A phenylalanine sits among leucines and tyrosines on a helical face of the UPF0122 protein DDX29_00185, from Bacillota, with charged side chains on either side. That face is the site for a nanobody, numbered here sequentially along its chain.

The target: MLERLEEIGKLFDYYSNLLNSKHKDVLELYYFQDMSLSEIAEILNVTRQGVFDLLKRAENNLQFYEKNLGLIDKNKKIIIELESIRDRLINDTDGKEILISDIGKIIESM

The starting nanobody: QVKLQESGGGLVQPGGSLRLSCASSVPLSDIFAMGWYRQAPGKQRELVAGILSLGITDYADSVKGRFTISRDDAKNTVFLQMNSLTTEDTAVYYCNADAPSGGGIEDYWGQGTQVTVSS

A model of the two together, with the target as the first chain:
Amino acid sequence: MLERLEEIGKLFDYYSNLLNSKHKDVLELYYFQDMSLSEIAEILNVTRQGVFDLLKRAENNLQFYEKNLGLIDKNKKIIIELESIRDRLINDTDGKEILISDIGKIIESM
Amino acid sequence: QVKLQESGGGLVQPGGSLRLSCASSVPLSDIFAMGWYRQAPGKQRELVAGILSLGITDYADSVKGRFTISRDDAKNTVFLQMNSLTTEDTAVYYCNADAPSGGGIEDYWGQGTQVTVSS
């Protein structure tokens, strides 16, 4: 449950503005408002099965965007590299020129 | 191209059980959603059970409590455990998957497997 919420939360943060309003709304109601499929169906004036179908399409779209754009994965890798550089600065383990070069490599990967 | 192969259908008496399997030609991690549909003679195809990649499951009201959908990523297979079968469950059962293809998301269907519940 917690891993699932973190996963959908990241997808939503990066890509929710690419969704139509119905898909965005159903994800908010289900995952962030913790509403049941039946409760959402009442609000949206659709069947419970219709809510499941909306959730399916909304999640499929978010996963498709990450598969093709990869922004979550790319940012995760950049953060790891920047944290490494920060730690090496704090520990004074490398020369200034090496750290500048490594920062340059990160900038080129962006 | 995703290919889906159903198995496990057959003839069973009322009250009996069957386990359907749907083997995927690709890892389940490459599939966004999977489900089981059924079509009885003269009726439209209906969703029986669905499972989303993030683990949400849902069931048709007529099978809730009797059927369970599950997935085994190591075997690239989705299962439908069918208990307490009745004659109303007689149908061809189809496996379905949503997956990326080209520039979009496409659905794929298996050939179907017959389930017959009869005395």
């Amino acid at each position: 449950m917690l891993e699932r919420l973190e996963e959908i939360g990241k997808l939503f943060d990066y890509y929710s503005n690419l969704l139509n309003s119905k898909h965005k709304d159903v994800l908010e109601l289900y995952y962030f408002q913790d509403m049941s499929l039946s409760e959402i169906a009442e609000i949206l004036n659709v069947t419970r099965q219709g809510v499941f179908d909306l959730l399916k399409r909304a999640e499929n779209n978010l996963q498709f965007y990450e598969k093709n754009l990869g922004l979550i994965d790319k940012n995760k890798k950049i953060i790891i590299e920047l944290e490494s550089i920060r730690d090496r600065l704090i520990n004074d383990t490398d020369g200034k020129e090496i750290l500048i070069s490594d920062i340059g490599k990160i900038i080129e990967s962006m | 191209q995703v290919k889906l192969q159903e198995s496990g259908g057959g003839l069973v008496q009322p009250g009996g059980s069957l386990r359907l399997s749907c083997a995927s030609s690709v890892p389940l991690s490459d599939i966004f959603a999977m489900g089981w549909y059924r079509q009885a003679p003269g009726k439209q195809r209906e969703l029986v059970a669905g499972i989303l990649s993030l683990g949400i499951t849902d069931y048709a009201d007529s099978v809730k409590g009797r059927f369970t959908i599950s997935r085994d990523d190591a075997k690239n297979t989705v299962f439908l455990q069918m208990n307490s079968l009745t004659t109303e469950d007689t149908a061809v059962y189809y496996c379905n998957a949503d997956a990326p293809s080209g520039g979009g998301i496409e659905d794929y269907w298996g050939q179907g497997t017959q389930v017959t519940v009869s005395s």

All the structures are computed, and each outcome reflects how a modelled interface is rated, with nothing measured.

The phenylalanine is the target's F52, and the binder's CDR2 covers it with L52, I56 and D58. Further along that target helix, K56, N60, Q63, F64 and K67 meet CDR1 and CDR3.

The first step combines L54W and D58K in CDR2. L54 lies against the target's R4, E7, I8 and E59, while D58 touches L37 and F52 and forms a salt bridge with R48. The pair is predicted to make the binder far less potent than the starting design, and no reliable pose emerges. A lysine facing R48 could be repelled, and tryptophan could be too bulky, but the two effects cannot be separated.

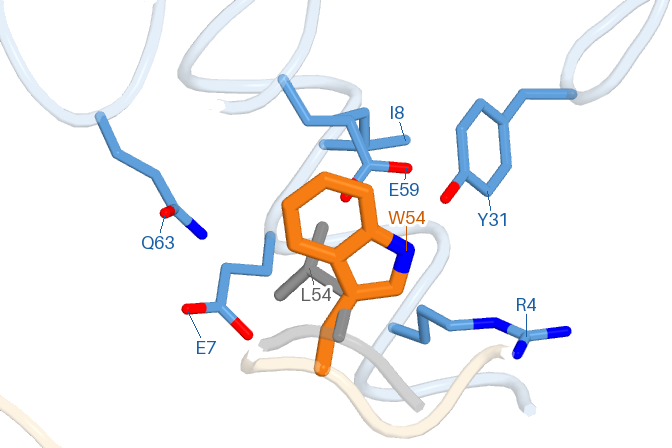
L54W laid onto the earlier pose, with the old side chain gray, the new one orange and target residues including R4, E7, I8 and E59 blue. The close-ups each come from a single predicted structure, whose polar contacts are dashed; the text counts only contacts that most of the models share.

Next comes F32H in CDR1, where the phenylalanine rests on the target's N60, Q63 and F64. In the model, this edit seems to disfavor the complex strongly. The binder has no convincing placement, perhaps because the smaller, more polar ring is a poor partner for F64.

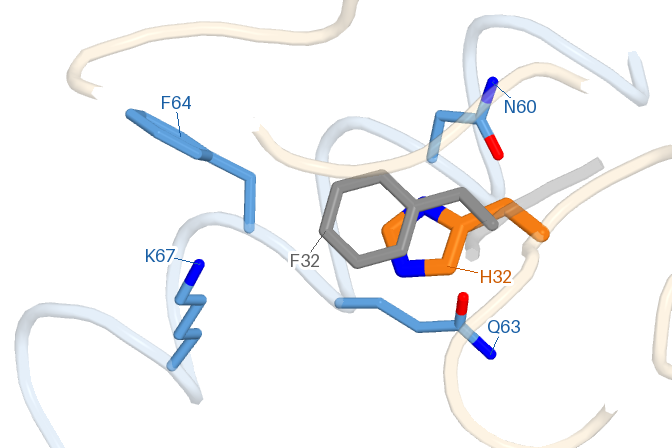
F32H with the target's N60, Q63, F64 and K67.

D98F replaces a CDR3 aspartate that makes a salt bridge to the target's K56 and a hydrogen bond to N60. With it, the predicted complex is weaker. The pose is uncertain, but a large nonpolar ring plausibly fits badly between these polar side chains.

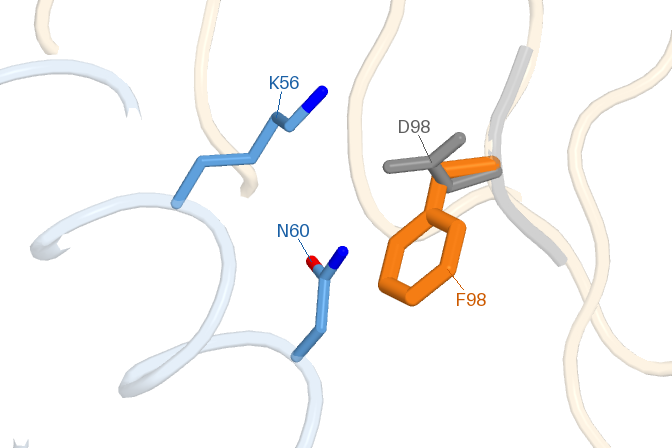
D98F laid onto the earlier pose, beside the target's K56 and N60.

D98N takes the same aspartate, the partner of K56 and N60, and removes its charge while keeping its shape. This variant is predicted to bind about as well as the start, which remains the best design so far. N98 only grazes those two residues, and the backbone of the binder's Y59 gains a hydrogen bond to the target's R48. The salt bridge appears dispensable, at least when a small polar residue takes its place.

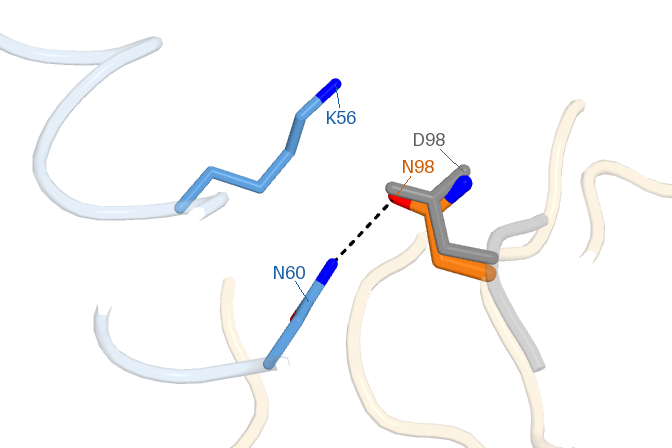
D98N with the target's K56 and N60.

G50F puts a ring on a CDR2 glycine that hardly reaches the target's F52. The prediction is a much less potent binder, with no dependable pose. There may simply be no room for so large a side chain here.

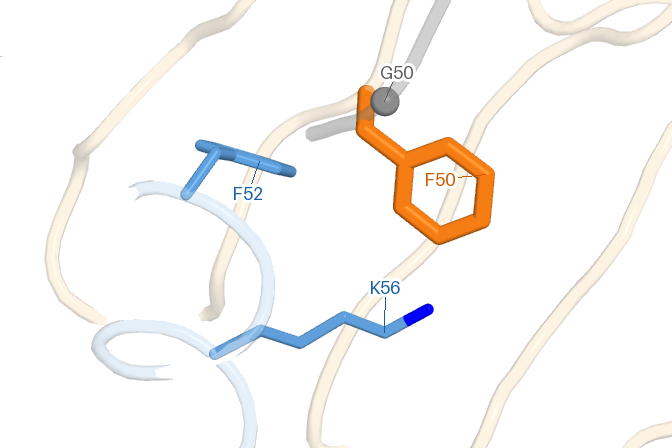
G50F near the target's F52 and K56.

The next step pairs I56V with D98E. The binder's I56 lies on the target's Y30, Y31 and F52, and D98 holds K56 and N60. Together the edits seem to favor the modelled complex, and both are carried forward in the new best design so far. V56 keeps Y30 and F52 and trades Y31 for L55. E98 keeps the salt bridge and hydrogen bond, and its longer chain also lies against K56. The target's R48 gains packing from the binder's D58, a backbone hydrogen bond from Y59 and a salt bridge from D61. The binder may be seating more snugly, though neither edit can take the credit alone.

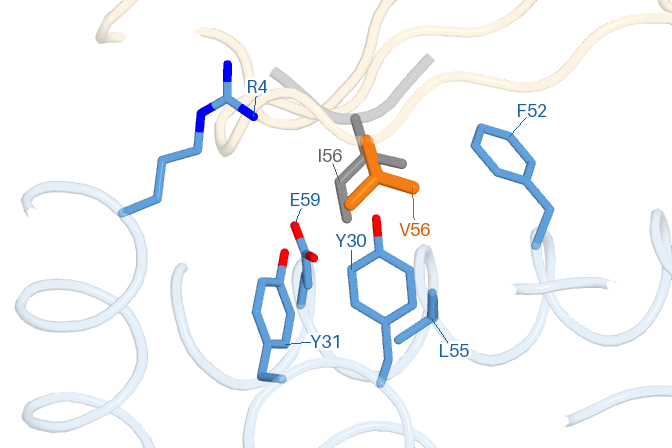
I56V with target residues including Y30, Y31, F52 and L55.

I105L moves a branch point in a CDR3 side chain that rests on the target's N60 and F64. The computed complex is far weaker than with the best design so far, and no trustworthy pose is found. Since the two residues are equally large and similarly hydrophobic, shape is the likely issue.

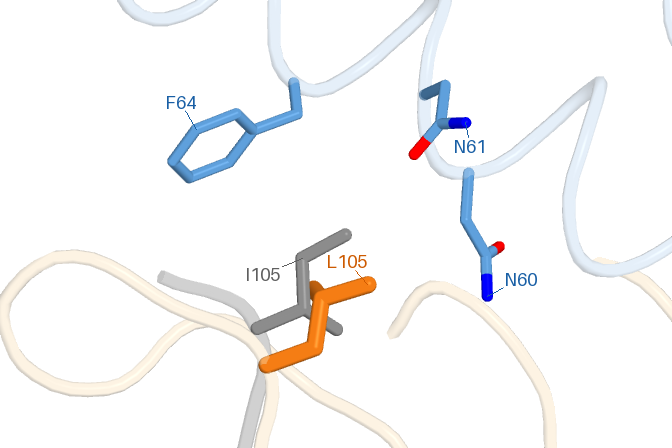
I105L with the target's N60, N61 and F64.

F32I and T57D are then tried together. F32 contacts the target's N60, Q63 and F64, whereas T57 in CDR2 only brushes L37 and F52. This variant is predicted to be much the weaker binder. I32 touches K56 and N60 but misses Q63 and F64, and D57 stays marginal. The binder's L52 also loses the target's E59, E98 its hydrogen bond to N60, and P100 its contact with K67. Losing the ring could explain this loosening, although the added charge may contribute.

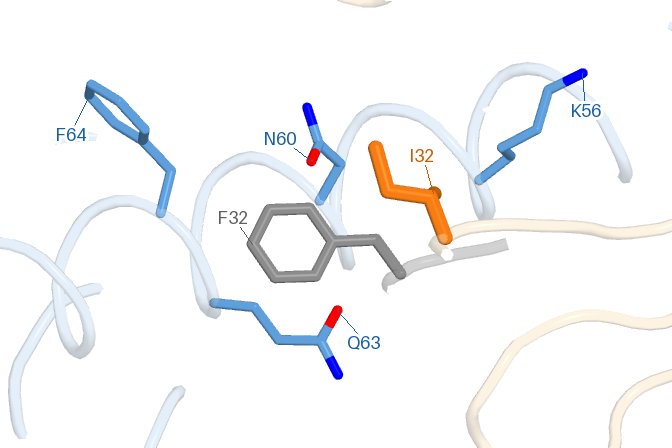
F32I with the target's K56, N60, Q63 and F64.

L54F changes a leucine that, in the best design so far, touches the target's E7, I8 and E59 and makes a backbone hydrogen bond to R4. The edit is predicted to make the binder more potent, and it is kept. F54 gives up the R4 bond but holds the other contacts and extends to L11 and Q63. The ring probably fills the space between the target's helices more fully, reaching nonpolar surface that leucine missed.

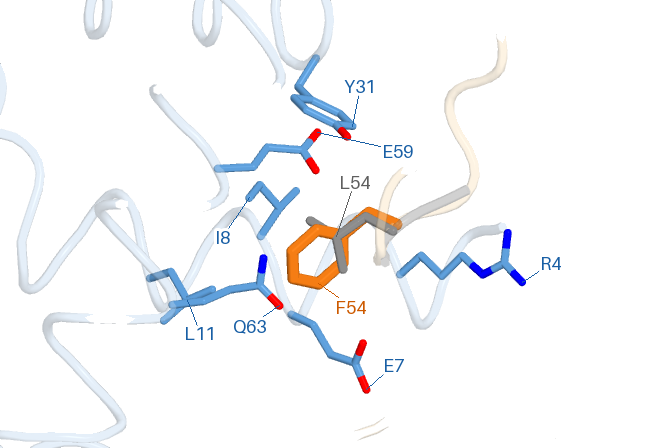
L54F with target residues including E7, I8, L11, E59 and Q63.

I105L is tried again, now with F54 present and the isoleucine still on the target's N60 and F64. Against the new best design so far, it seems to disfavor the modelled complex. L105 retains N60 but loses F64, while the binder's F54 picks up R4. This suggests that isoleucine's branching is what presents its carbons to F64.

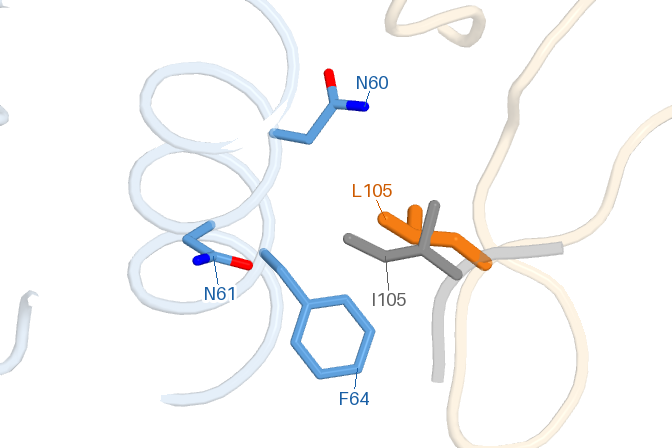
I105L in the F54 design, with the target's N60, N61 and F64.

I105G removes that side chain from N60 and F64 altogether. The predicted complex is weaker. G105 makes no lasting contact, the binder's F32 loses Q63 and F64, and V56 loses L55. The framework's R71 and D73 come near the target's R4, the former as a like charge and the latter in a salt bridge. The binder appears to shift, as though I105 helps to hold F32 in place.

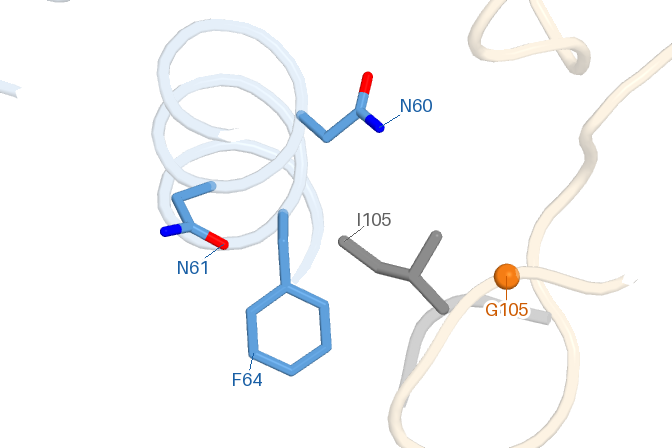
I105G with the target's N60, N61 and F64.

Another step joins F32L and V56L. F32 sits on the target's N60, Q63 and F64, and V56 by now touches Y30, L37, F52 and L55. The variant is expected to bind far more weakly than the best design so far. L56 keeps all the valine's partners, but L32 loses F64, and the binder's D58 no longer packs against R48. The missing ring is again a suspect, though crowding by L56 cannot be excluded.

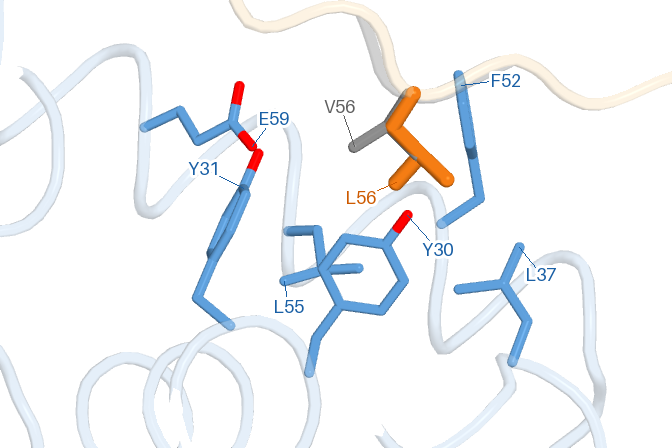
V56L with target residues including Y30, L37, F52 and L55.

D58I swaps in a hydrophobic side chain for the aspartate that lies against the target's L37, R48 and F52 and pairs with R48's charge. It is predicted to leave the binder less potent. I58 touches Q49 and F52 but lets go of L37 and R48, while the binder's F54 gains Y31. Nonpolar contact apparently does not make up for the salt bridge.

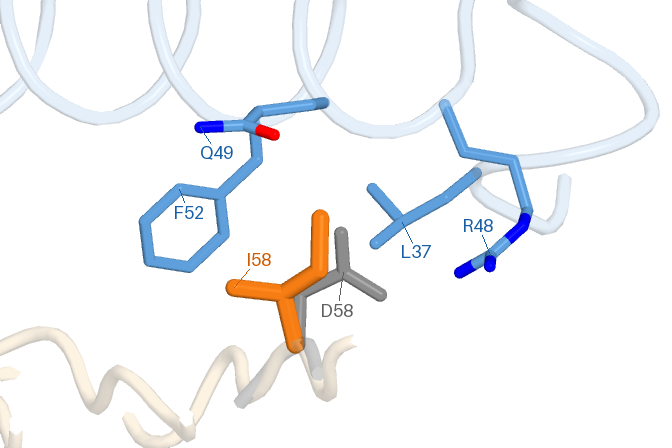
D58I with the target's L37, R48, Q49 and F52.

F32Y is combined with G103V. F32 covers the target's N60, Q63 and F64, and G103 in CDR3 scarcely meets F64. The pair seems to leave the modelled complex essentially unaffected, and is not carried forward. Y32 keeps the same partners and V103 remains peripheral, which fits a preference for a six-membered aromatic ring at position 32.

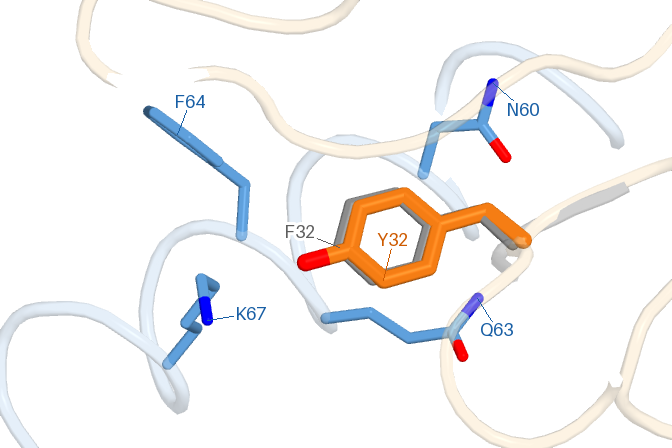
F32Y with the target's N60, Q63, F64 and K67.

T57L is then paired with D58I, changing the threonine that skims the target's L37 and F52 and the aspartate that bridges to R48. The predicted complex is weaker. L57 stays at the margin, while I58 contacts L37, R48, Q49 and F52. Even with this broad packing the design falls short, which again points to the missing charge.

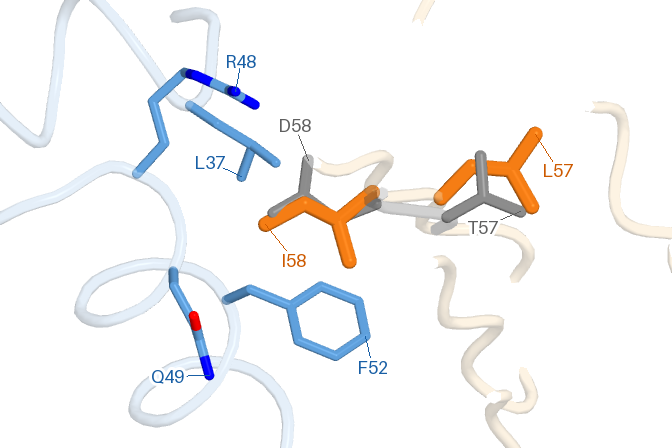
D58I and T57L with the target's L37, R48, Q49 and F52.

I51P also comes with D58I. The binder's I51 makes only glancing contact with the target's F52, and D58 engages L37, R48 and F52. This variant is predicted to be by far the weaker binder, and it finds no settled pose. The drop exceeds that of D58I alone, so proline may be distorting the strand that leads into the CDR2 loop.

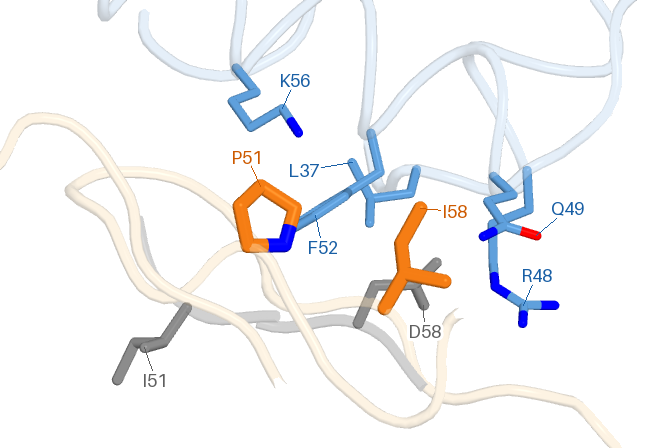
D58I and I51P laid onto the earlier pose, with target residues including L37, R48 and F52.

G104R adds a long, charged side chain to a CDR3 glycine at the fringe of the target's F64. Predicted potency is about the same as for the best design so far, and the edit is not kept. R104 hardly touches F64 either, and probably lies mostly in solvent.

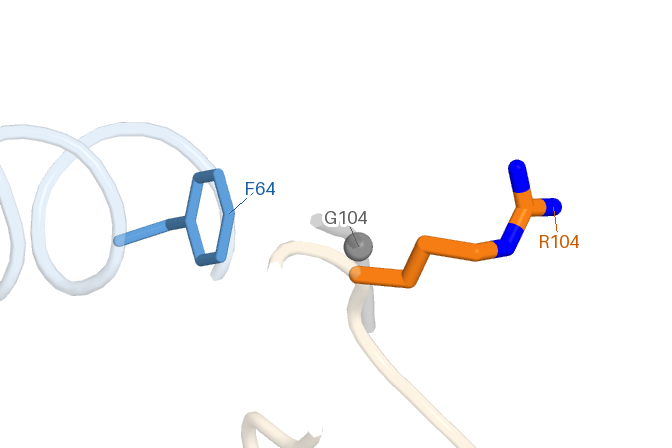
G104R beside the target's F64.

The best design overall carries L54F, I56V and D98E. It has a confidently modelled interface and is predicted to bind far better than the start.

Its sequence: QVKLQESGGGLVQPGGSLRLSCASSVPLSDIFAMGWYRQAPGKQRELVAGILSFGVTDYADSVKGRFTISRDDAKNTVFLQMNSLTTEDTAVYYCNAEAPSGGGIEDYWGQGTQVTVSS

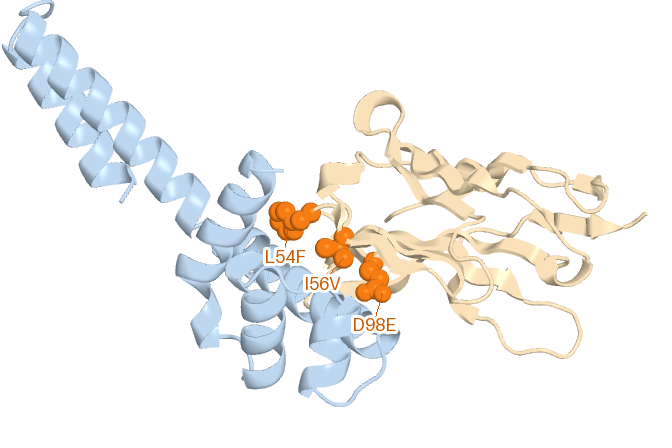
The whole final complex, with the target pale blue, the binder pale orange and the side chains that differ from the start as orange spheres.

For this target, the predictions favor a hydrophobic CDR2, with the binder's L52 and V56 over the target's F52 and L55, and F54 reaching toward I8 and L11. At the target's F64 they favor phenylalanine or tyrosine at binder position 32 and isoleucine at 105, with P100 alongside. They also favor aspartate at 58 facing the target's R48, supported by the binder's D61 and the Y59 backbone, and a polar residue at 98 facing the target's K56 and N60. Glutamate fills that place in the best design, though it was only tested together with valine at 56. Binder positions 103 and 104 look tolerant but offer little. The predictions argue against bulk at 50, proline at 51, a nonpolar ring at 98, leucine or glycine at 105, histidine or an aliphatic residue at 32, and giving up the negative charge at 58.